The binder covered a patch on a SEFIR domain-containing protein from Actinomycetes, where a proline and a leucine on one helix lay among charged and polar side chains from neighbouring helices and loops.

Target sequence: MQLPTVFISYIHDNDEHRDQVRKFARLLGDRRIHSENDFWLDPVRRDLGKWAERCIKNTDYTLVIASPRYRLVGNGEVSDDENEGGQWEVSILRDMLQRARSKWTKRILPVVLPGRTKAEIPDFLQPWGVTHYPVPTLDDEGIEELYRTLTLQPEHVRPELGPPLELPPKSGPGSPGWASGNRP

The starting design was a 67-residue minibinder with two helices: MSIADFLKSRKDELNREMIASLLRNARYSYRKAVKLLRSGGSREEVRKYLNQMIPYLNAAIKYARRL

A model of the two together, with the target as the first chain:
């Protein structure tokens, strides 16, 4: 079975956050979701901007990892020389949303890892207009909601609509016929 | 409650959570700096973690002013 690929967009708030993101990426890989991220990147790679843009365009989803730093960068609340790679990735994501909003709203998934909150999602990914995915534990149970979205396995199957309730007239007009006006 | 009041209330709630998150990041850097000082870690590493706290504290102050 061919499973989707993801790009993991995160900012290095601190070593604890980076270690959590690494564990998350490994958990996805253990469940056959391949991720592009800077943990597996060849250290001699020179053009990280082109690499990030290619990953965003060529993977099936971009997972935006919520963190205080990511929100600051995503809101433009950092200086020009801070988190330059993250600023570049945010600019790419903004551009994609501006050009093809309905497509990219479905492909960019905000993820909230253990100890994080939805308040750490940047404004351009507005939480009330974009579904976010809590991962309360770094295990199969914790990724269940996200994993269903990535693999198109819905938690609830949309039921077919039942027939409308047919109410006999009490004092109103007569019933409609079976065919156009006359019975054949 | 009006739609404007509801949106303001939600924004304030998210800003309070963001302040707590920024302070949690600063606390991590503080704890690392203290651990290095106690173990005789390099002056450069201690300064690195102290410097990492500053933008989080400044951002927390800015968010607090929005309440």
């Amino acid at each position: 079975m061919q499973l989707p690929t993801v790009f993991i967009s995160y900012i290095h708030d601190n070593d604890e956050h980076r270690d959590q993101v690494r564990k998350f990426a490994r958990l996805l890989g253990d469940r056959r979701i391949h991720s592009e991220n800077d943990f597996w990147l060849d250290p001699v790679r020179r053009d990280l901007g082109k690499w990030a843009e290619r990953c965003i365009k060529n993977t099936d989803y971009t997972l935006v990892i919520a963190s205080p730093r990511y929100r600051l960068v995503g809101n433009g609340e950092v200086s020009d020389d801070e988190n330059e790679g993250g600023q570049w990735e945010v600019s790419i994501l903004r551009d994609m949303l501006q050009r093809a909003r309905s497509k990219w709203t479905k492909r960019i998934l905000p993820v909230v890892l253990p100890g994080r909150t939805k308040a750490e999602i940047p404004d351009f990914l507005q939480p009330w207009g974009v579904t976010h995915y809590p991962v309360p534990t770094l295990d199969d149970e914790g990724i269940e909601e996200l994993y269903r979205t990535l693999t198109l396995q819905p938690e609830h199957v949309r039921p077919e609509l039942g027939p409308p309730l047919e109410l006999p007239p009490k004092s109103g007009p007569g019933s409609p016929g079976w065919a156009s006006g006359n019975r054949p | 409650m009006s739609i404007a009041d509801f949106l303001k209330s939600r924004k304030d709630e998210l800003n309070r959570e963001m302040i707590a998150s920024l302070l949690r990041n600063a606390r991590y850097s503080y704890r690392k700096a203290v651990k290095l000082l106690r173990s005789g870690g390099s002056r450069e590493e201690v300064r690195k973690y102290l410097n990492q706290m500053i933008p989080y504290l400044n951002a927390a102050i800015k968010y607090a002013r929005r309440l």

All structures were computed, and every outcome came from comparing modelled interfaces, with nothing measured.

## Round 1

The mutations were L to A at position 7, R to S at 10, Y to M at 28 and Y to R at 56. L7 and R10 had grazed target W128, Y28 had rested against target N14 and E16, and Y56 had hydrogen-bonded to the target backbone at D13.

The variant came out far behind the start in the prediction. It could not be placed reliably, perhaps because two tyrosine contacts went at once.

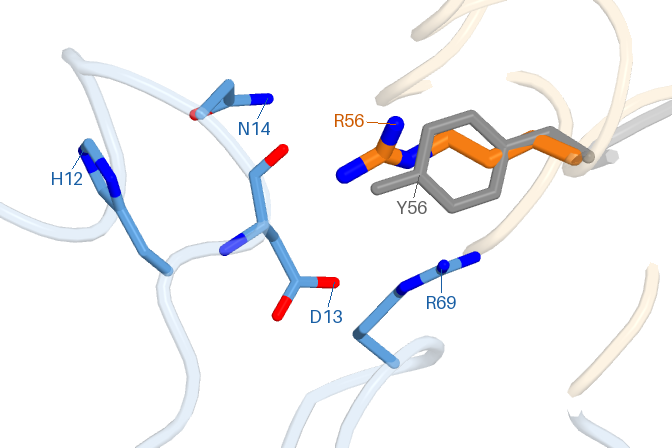
Y to R at position 56, overlaid on the earlier pose near target D13 and R69, with the old side chain gray, the new orange and target residues blue. The close-ups each come from a single predicted structure, whose polar contacts are dashed; the description keeps to bonds found in a majority of the models.

## Round 2

Three mutations followed: L to F at position 14, S to N at 21 and R to K at 24. L14 had touched target K118 and A119, S21 had hydrogen-bonded to target E120, and R24 had brushed target G115 and E120.

Predicted binding was far worse. With no dependable pose, the cause stayed unclear.

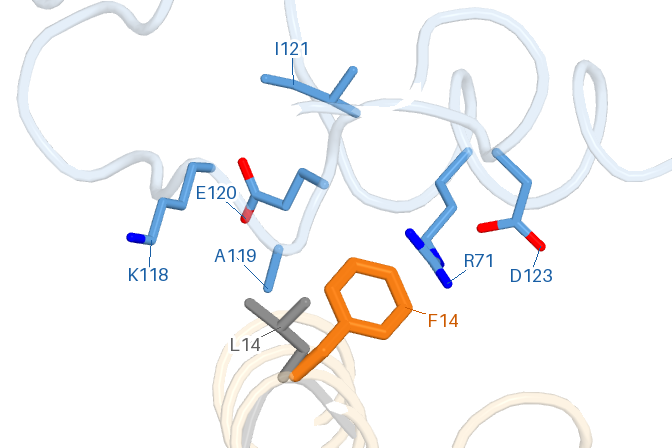
L to F at position 14, overlaid on the earlier pose near target K118 and A119.

## Round 3

This round changed R to K at position 10, L to Q at 22, Y to M at 49 and Y to M at 63. In that order, the old residues had grazed target W128, touched P68, hydrogen-bonded to D15, and hydrogen-bonded to R71 and E77.

The variant fell far behind in the prediction, with no trustworthy placement. Methionine lacks tyrosine's hydroxyl, a possible contributor.

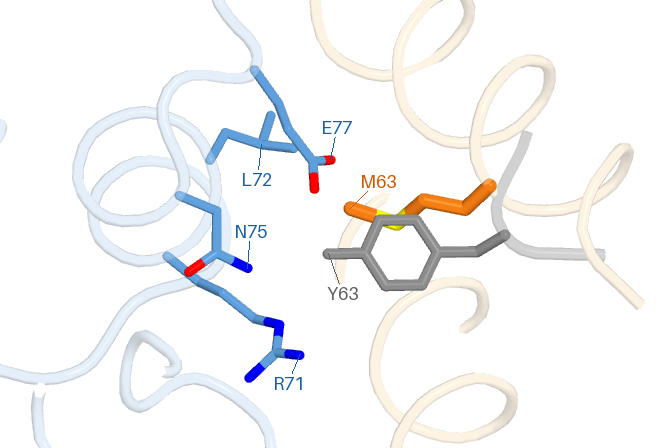
Y to M at position 63, with target R71, N75 and E77.

## Round 4

The mutations were L to N at position 14, M to F at 18 and N to D at 25. L14 had contacted target K118 and A119, M18 had lain against target P68, R71 and L72, and N25 had hydrogen-bonded to target D13 and R116.

This variant was predicted to bind far more tightly and became the working design. Binder N14 and N15 now hydrogen-bonded to target R71. F18 kept methionine's contacts and added target A119 and E120, while D25 formed a salt bridge with target R116 despite the like charge of nearby D13. A broad ring flanked by polar partners probably suited this surface, though no mutation was tested alone.

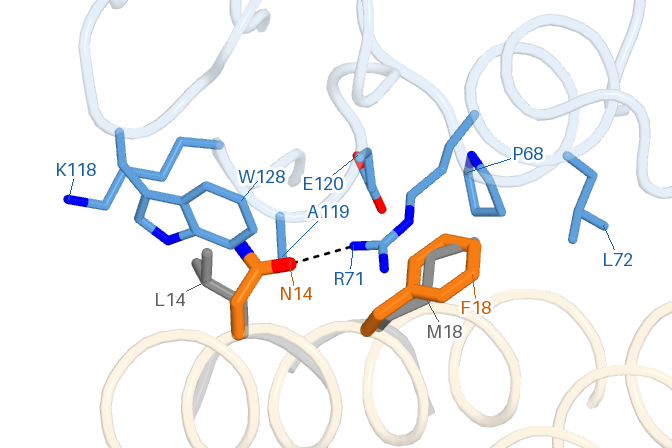
M to F at position 18 and L to N at 14, with target P68, R71, L72 and A119.

## Round 5

Next came A to E at position 4, S to A at 39, P to F at 55 and N to K at 58. Only P55 had reached the target, lightly, at R69.

The variant came out ahead in the prediction and became the working design, carrying all four mutations forward. F55 nestled against target R69, L72, V78 and E82, while binder Y56 and Y63 gained hydrogen bonds to target R69 and N75. The other three new residues made no lasting contact, so F55 was the likeliest contributor. Removing a proline may also have steadied the helix.

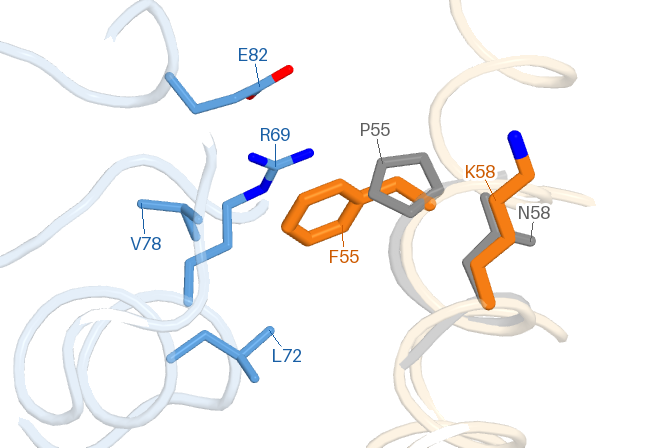
P to F at position 55 and N to K at 58, with target R69, L72, V78 and E82.

## Round 6

This round changed L to Q at position 7, F to L at 18, L to M at 22 and R to Q at 24. L7 had touched target W128, F18 had spanned target P68 to E120, L22 had skimmed target P68 and L72, and R24 had salt-bridged target E120.

Binding was predicted to be weaker. M22 reached target L72, but L18 missed target P68 and L72, Q7 left the interface and Q24 lost the salt bridge. Both asparagine bonds to target R71 also vanished, suggesting that the smaller leucine supported its neighbours less well.

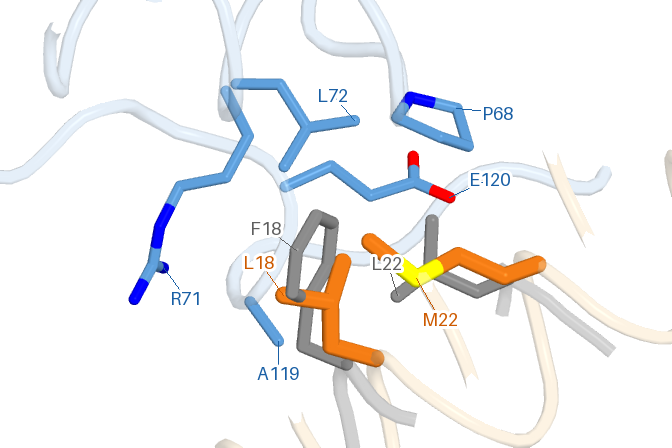
F to L at position 18 and L to M at 22, with target P68, R71 and L72.

## Round 7

The mutations were N to K at position 15, E to R at 17 and F to L at 18. N15 and E17 had hydrogen-bonded to target R71 and T117 respectively, beside F18's five-residue patch.

The prediction put this variant far behind. K15 lost contact, L18 touched only target R71, and R17 sat near target K118. Positive charges beside a positive surface probably compounded the lost packing.

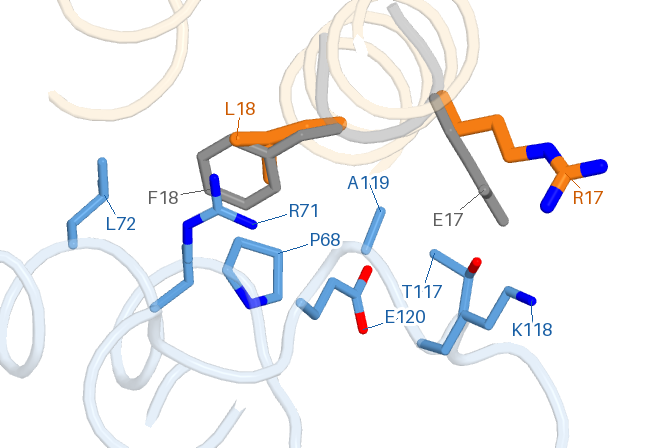
F to L at position 18 and E to R at 17, with target R71, T117 and K118.

## Round 8

Here the mutations were F to Y at position 6, F to V at 55 and Y to K at 56. F6 had touched target W128, F55 had covered target R69, L72, V78 and E82, and Y56 had hydrogen-bonded to target D13 and R69 while resting on P68.

The variant was predicted to bind far worse. Y6 lost contact and V55 only brushed the target. K56 salt-bridged target D13, which apparently could not make up for two missing rings.

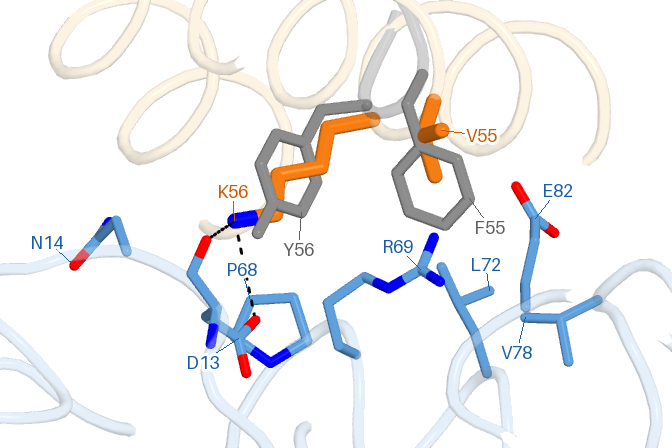
Y to K at position 56 and F to V at 55, with target D13, R69 and L72.

## Round 9

This round changed L to F at position 22, D to A at 25, Y to L at 56 and R to H at 66. L22 had skimmed target P68 and L72, Y56 had linked target D13 and R69, and D25 and R66 had salt-bridged target R116 and E77 respectively.

Far weaker binding was predicted, without a credible pose. Stripping several polar anchors together may have been responsible.

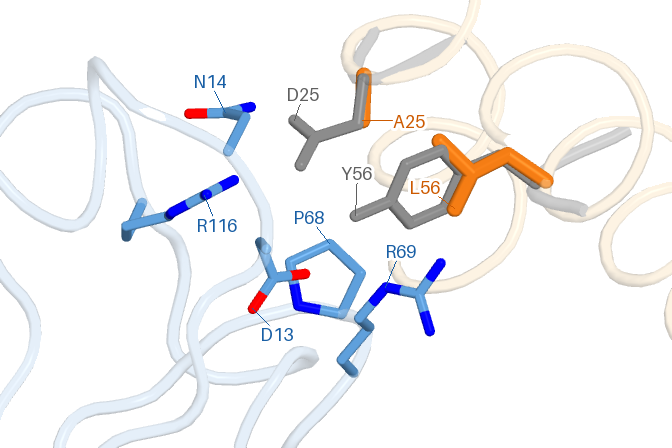
Y to L at position 56 and D to A at 25, overlaid on the earlier pose near target D13 and R116.

## Round 10

The mutations were E to L at position 17, F to E at 18 and D to N at 25. These positions had held target T117, the patch around P68, and R116.

The variant landed far behind in the prediction, its placement uncertain. Burying a carboxylate against target P68 and L72 would probably be costly.

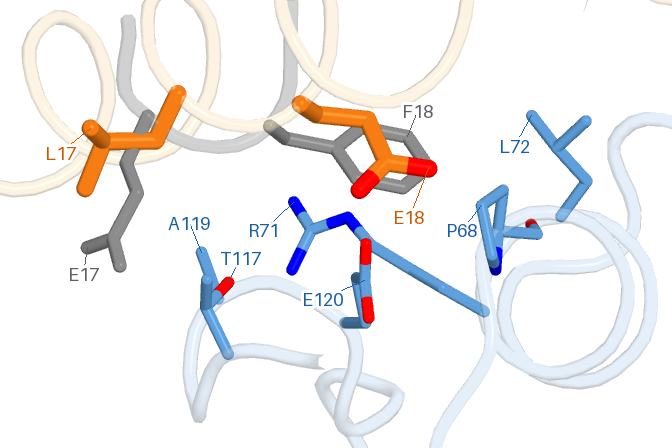
F to E at position 18 and E to L at 17, with target P68, L72 and T117.

## Round 11

Next were S to N at position 21, Y to K at 49 and Q to L at 52. The old residues had hydrogen-bonded to target E120, D15 and the D13 backbone, respectively.

Predicted binding was much worse. N21 kept its bond and added one to target T117, but K49 and L52 barely reached the target, and binder Y56 lost target P68 and R69. The damage therefore seemed to lie along the second helix.

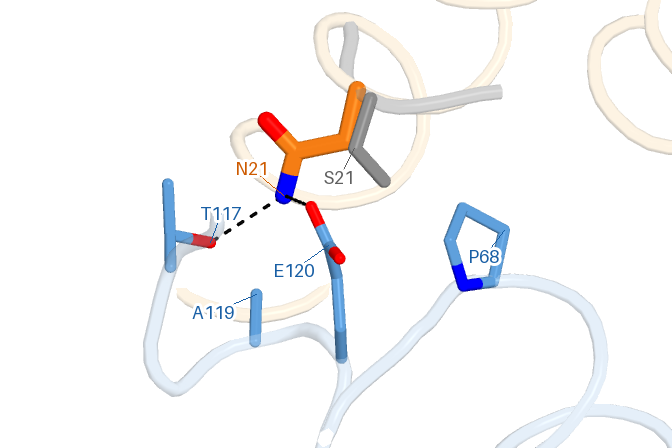
S to N at position 21, with target T117 and E120.

## Round 12

This round changed L to E at position 7, N to H at 14, D to E at 25 and Q to E at 52. In order, the old residues had engaged target W128, R71, R116 and the D13 backbone.

The variant came out behind in the prediction. E25 kept the salt bridge and E52 made one with target R69, but E7 lost contact and H14 touched only target K118. Binder Y49 and Y56 also lost hydrogen bonds, to target D15 and D13, perhaps outweighing the new charge pair.

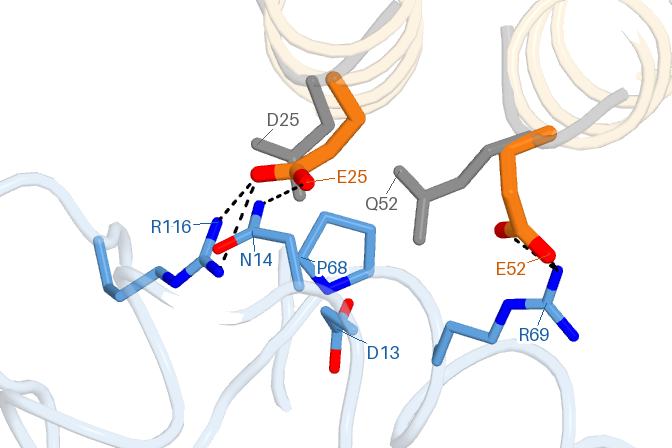
D to E at position 25 and Q to E at 52, with target D13, R69 and R116.

## Round 13

The mutations were F to M at position 6, F to Q at 18, S to I at 21 and Y to D at 56. These positions had contacted target W128, the P68 patch, E120, and D13 with R69.

The variant was predicted to bind far more weakly. No reliable pose emerged, plausibly because three aromatic contacts were removed together.

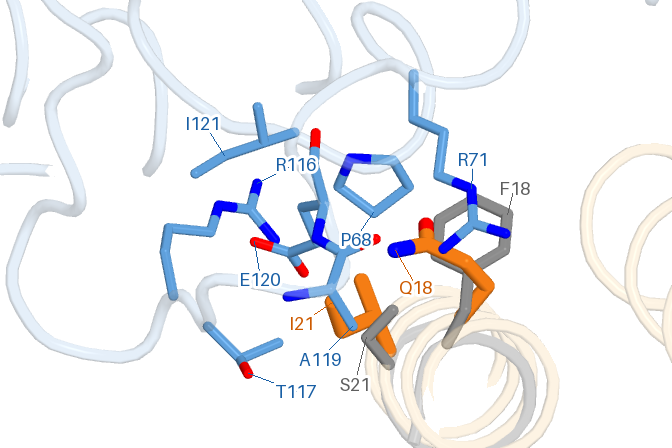
F to Q at position 18 and S to I at 21, overlaid on the earlier pose near target P68 and E120.

## Round 14

This round changed E to F at position 4, N to L at 14, F to M at 18 and D to N at 25. E4 had made no steady contact, while the others had held target R71, the P68 patch and R116.

The prediction placed it behind the working design. F4 stayed off the target. The three restored starting residues gave up the hydrogen bond to target R71, the ring's reach to A119 and E120, and the salt bridge to R116, supporting their value as a group.

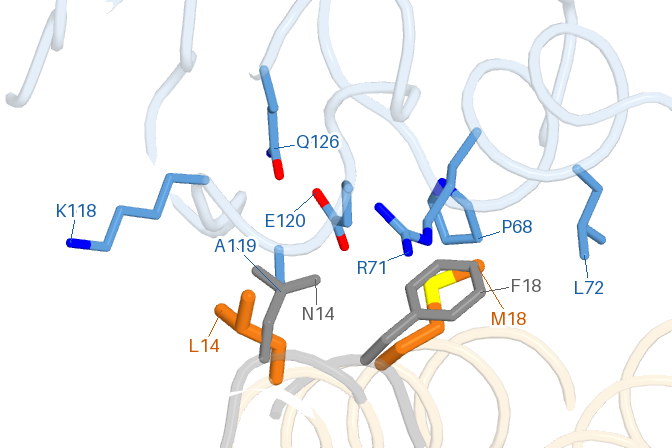
F to M at position 18 and N to L at 14, with target R71, A119 and E120.

## Round 15

The mutations were E to Y at position 17, R to S at 24, F to Y at 55 and Y to T at 56. In order, the old residues had engaged target T117, E120, the surface around V78, and D13 with R69.

Binding was predicted to be far worse, and the pose was unreliable. Threonine was probably too short to replace Y56, though the other mutations clouded that reading.

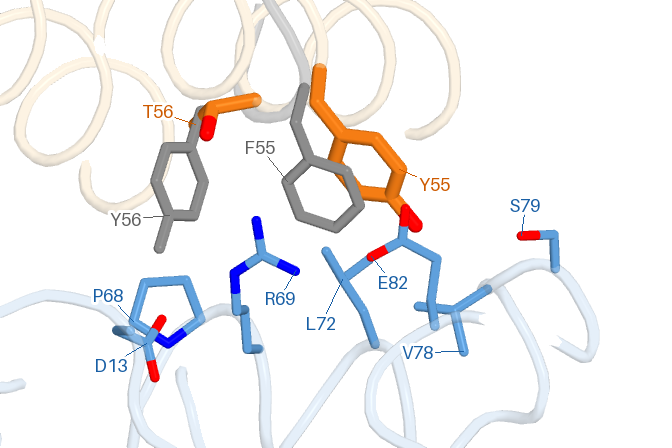
F to Y at position 55 and Y to T at 56, overlaid on the earlier pose near target D13, R69 and V78.

## Round 16

Here the mutations were E to F at position 17, S to E at 21 and D to S at 25. Their predecessors had bonded to target T117, E120 and R116.

This variant trailed far behind in the prediction, with no convincing placement. E21 may have been repelled by target E120.

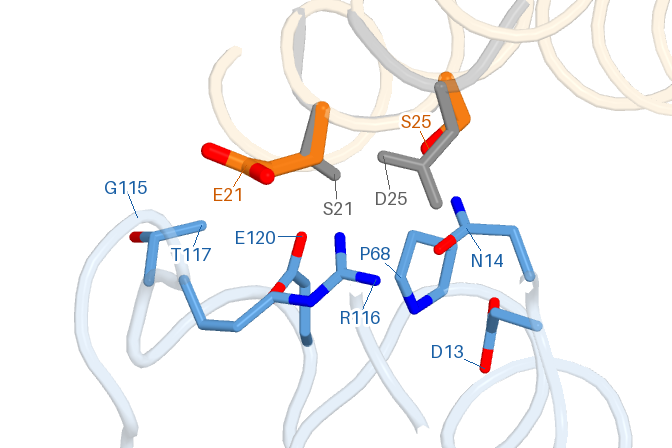
D to S at position 25 and S to E at 21, overlaid on the earlier pose near target R116 and E120.

## Round 17

This round changed L to A at position 7, E to F at 17, L to F at 22 and Y to F at 63. L7 had touched target W128, L22 had skimmed target P68 and L72, E17 had hydrogen-bonded to target T117, and Y63 to target N75 and E77.

The variant was predicted to bind much more weakly and could not be positioned reliably. Phenylalanine cannot make the hydrogen bonds of E17 or Y63, which may have mattered.

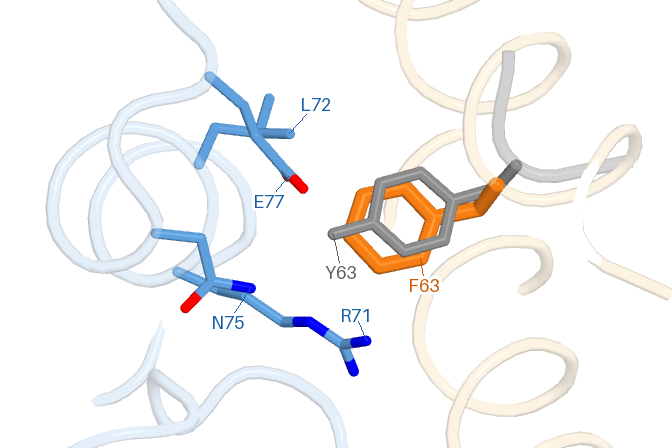
Y to F at position 63, overlaid on the earlier pose near target N75 and E77.

## What the target wants

The best design came from round 5 and included the mutations of round 4. It had a confidently modelled interface and was predicted to bind far better than the start.

Final sequence: MSIEDFLKSRKDENNREFIASLLRDARYSYRKAVKLLRAGGSREEVRKYLNQMIFYLKAAIKYARRL

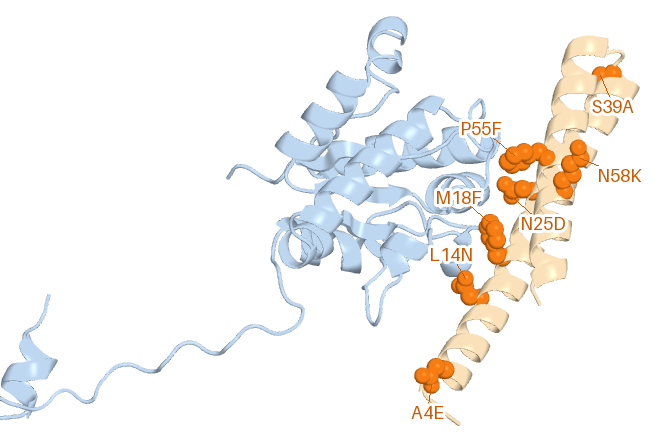
The final complex, with the target pale blue, the binder pale orange and side chains that differ from the start as orange spheres.

The predictions favored phenylalanine at binder positions 18 and 55, covering target P68, L72 and V78, and tyrosine at 56, which both packed and hydrogen-bonded. Around these they favored matched polar partners: binder N14 and N15 for target R71, E17 for T117, S21 and R24 for E120, and D25 for R116. On the second helix, binder Y49 and Q52 met target D15 and D13, while Y63 and R66 held target E77. At the edge, binder F6 and L7 offered nonpolar contact to target W128.

Because mutations always came in groups, these preferences remain inferences. The predictions argued against replacing the central rings with smaller or charged residues, putting positive charge near target R71 and K118, and trading established hydrogen bonds for nonpolar bulk or a single new salt bridge.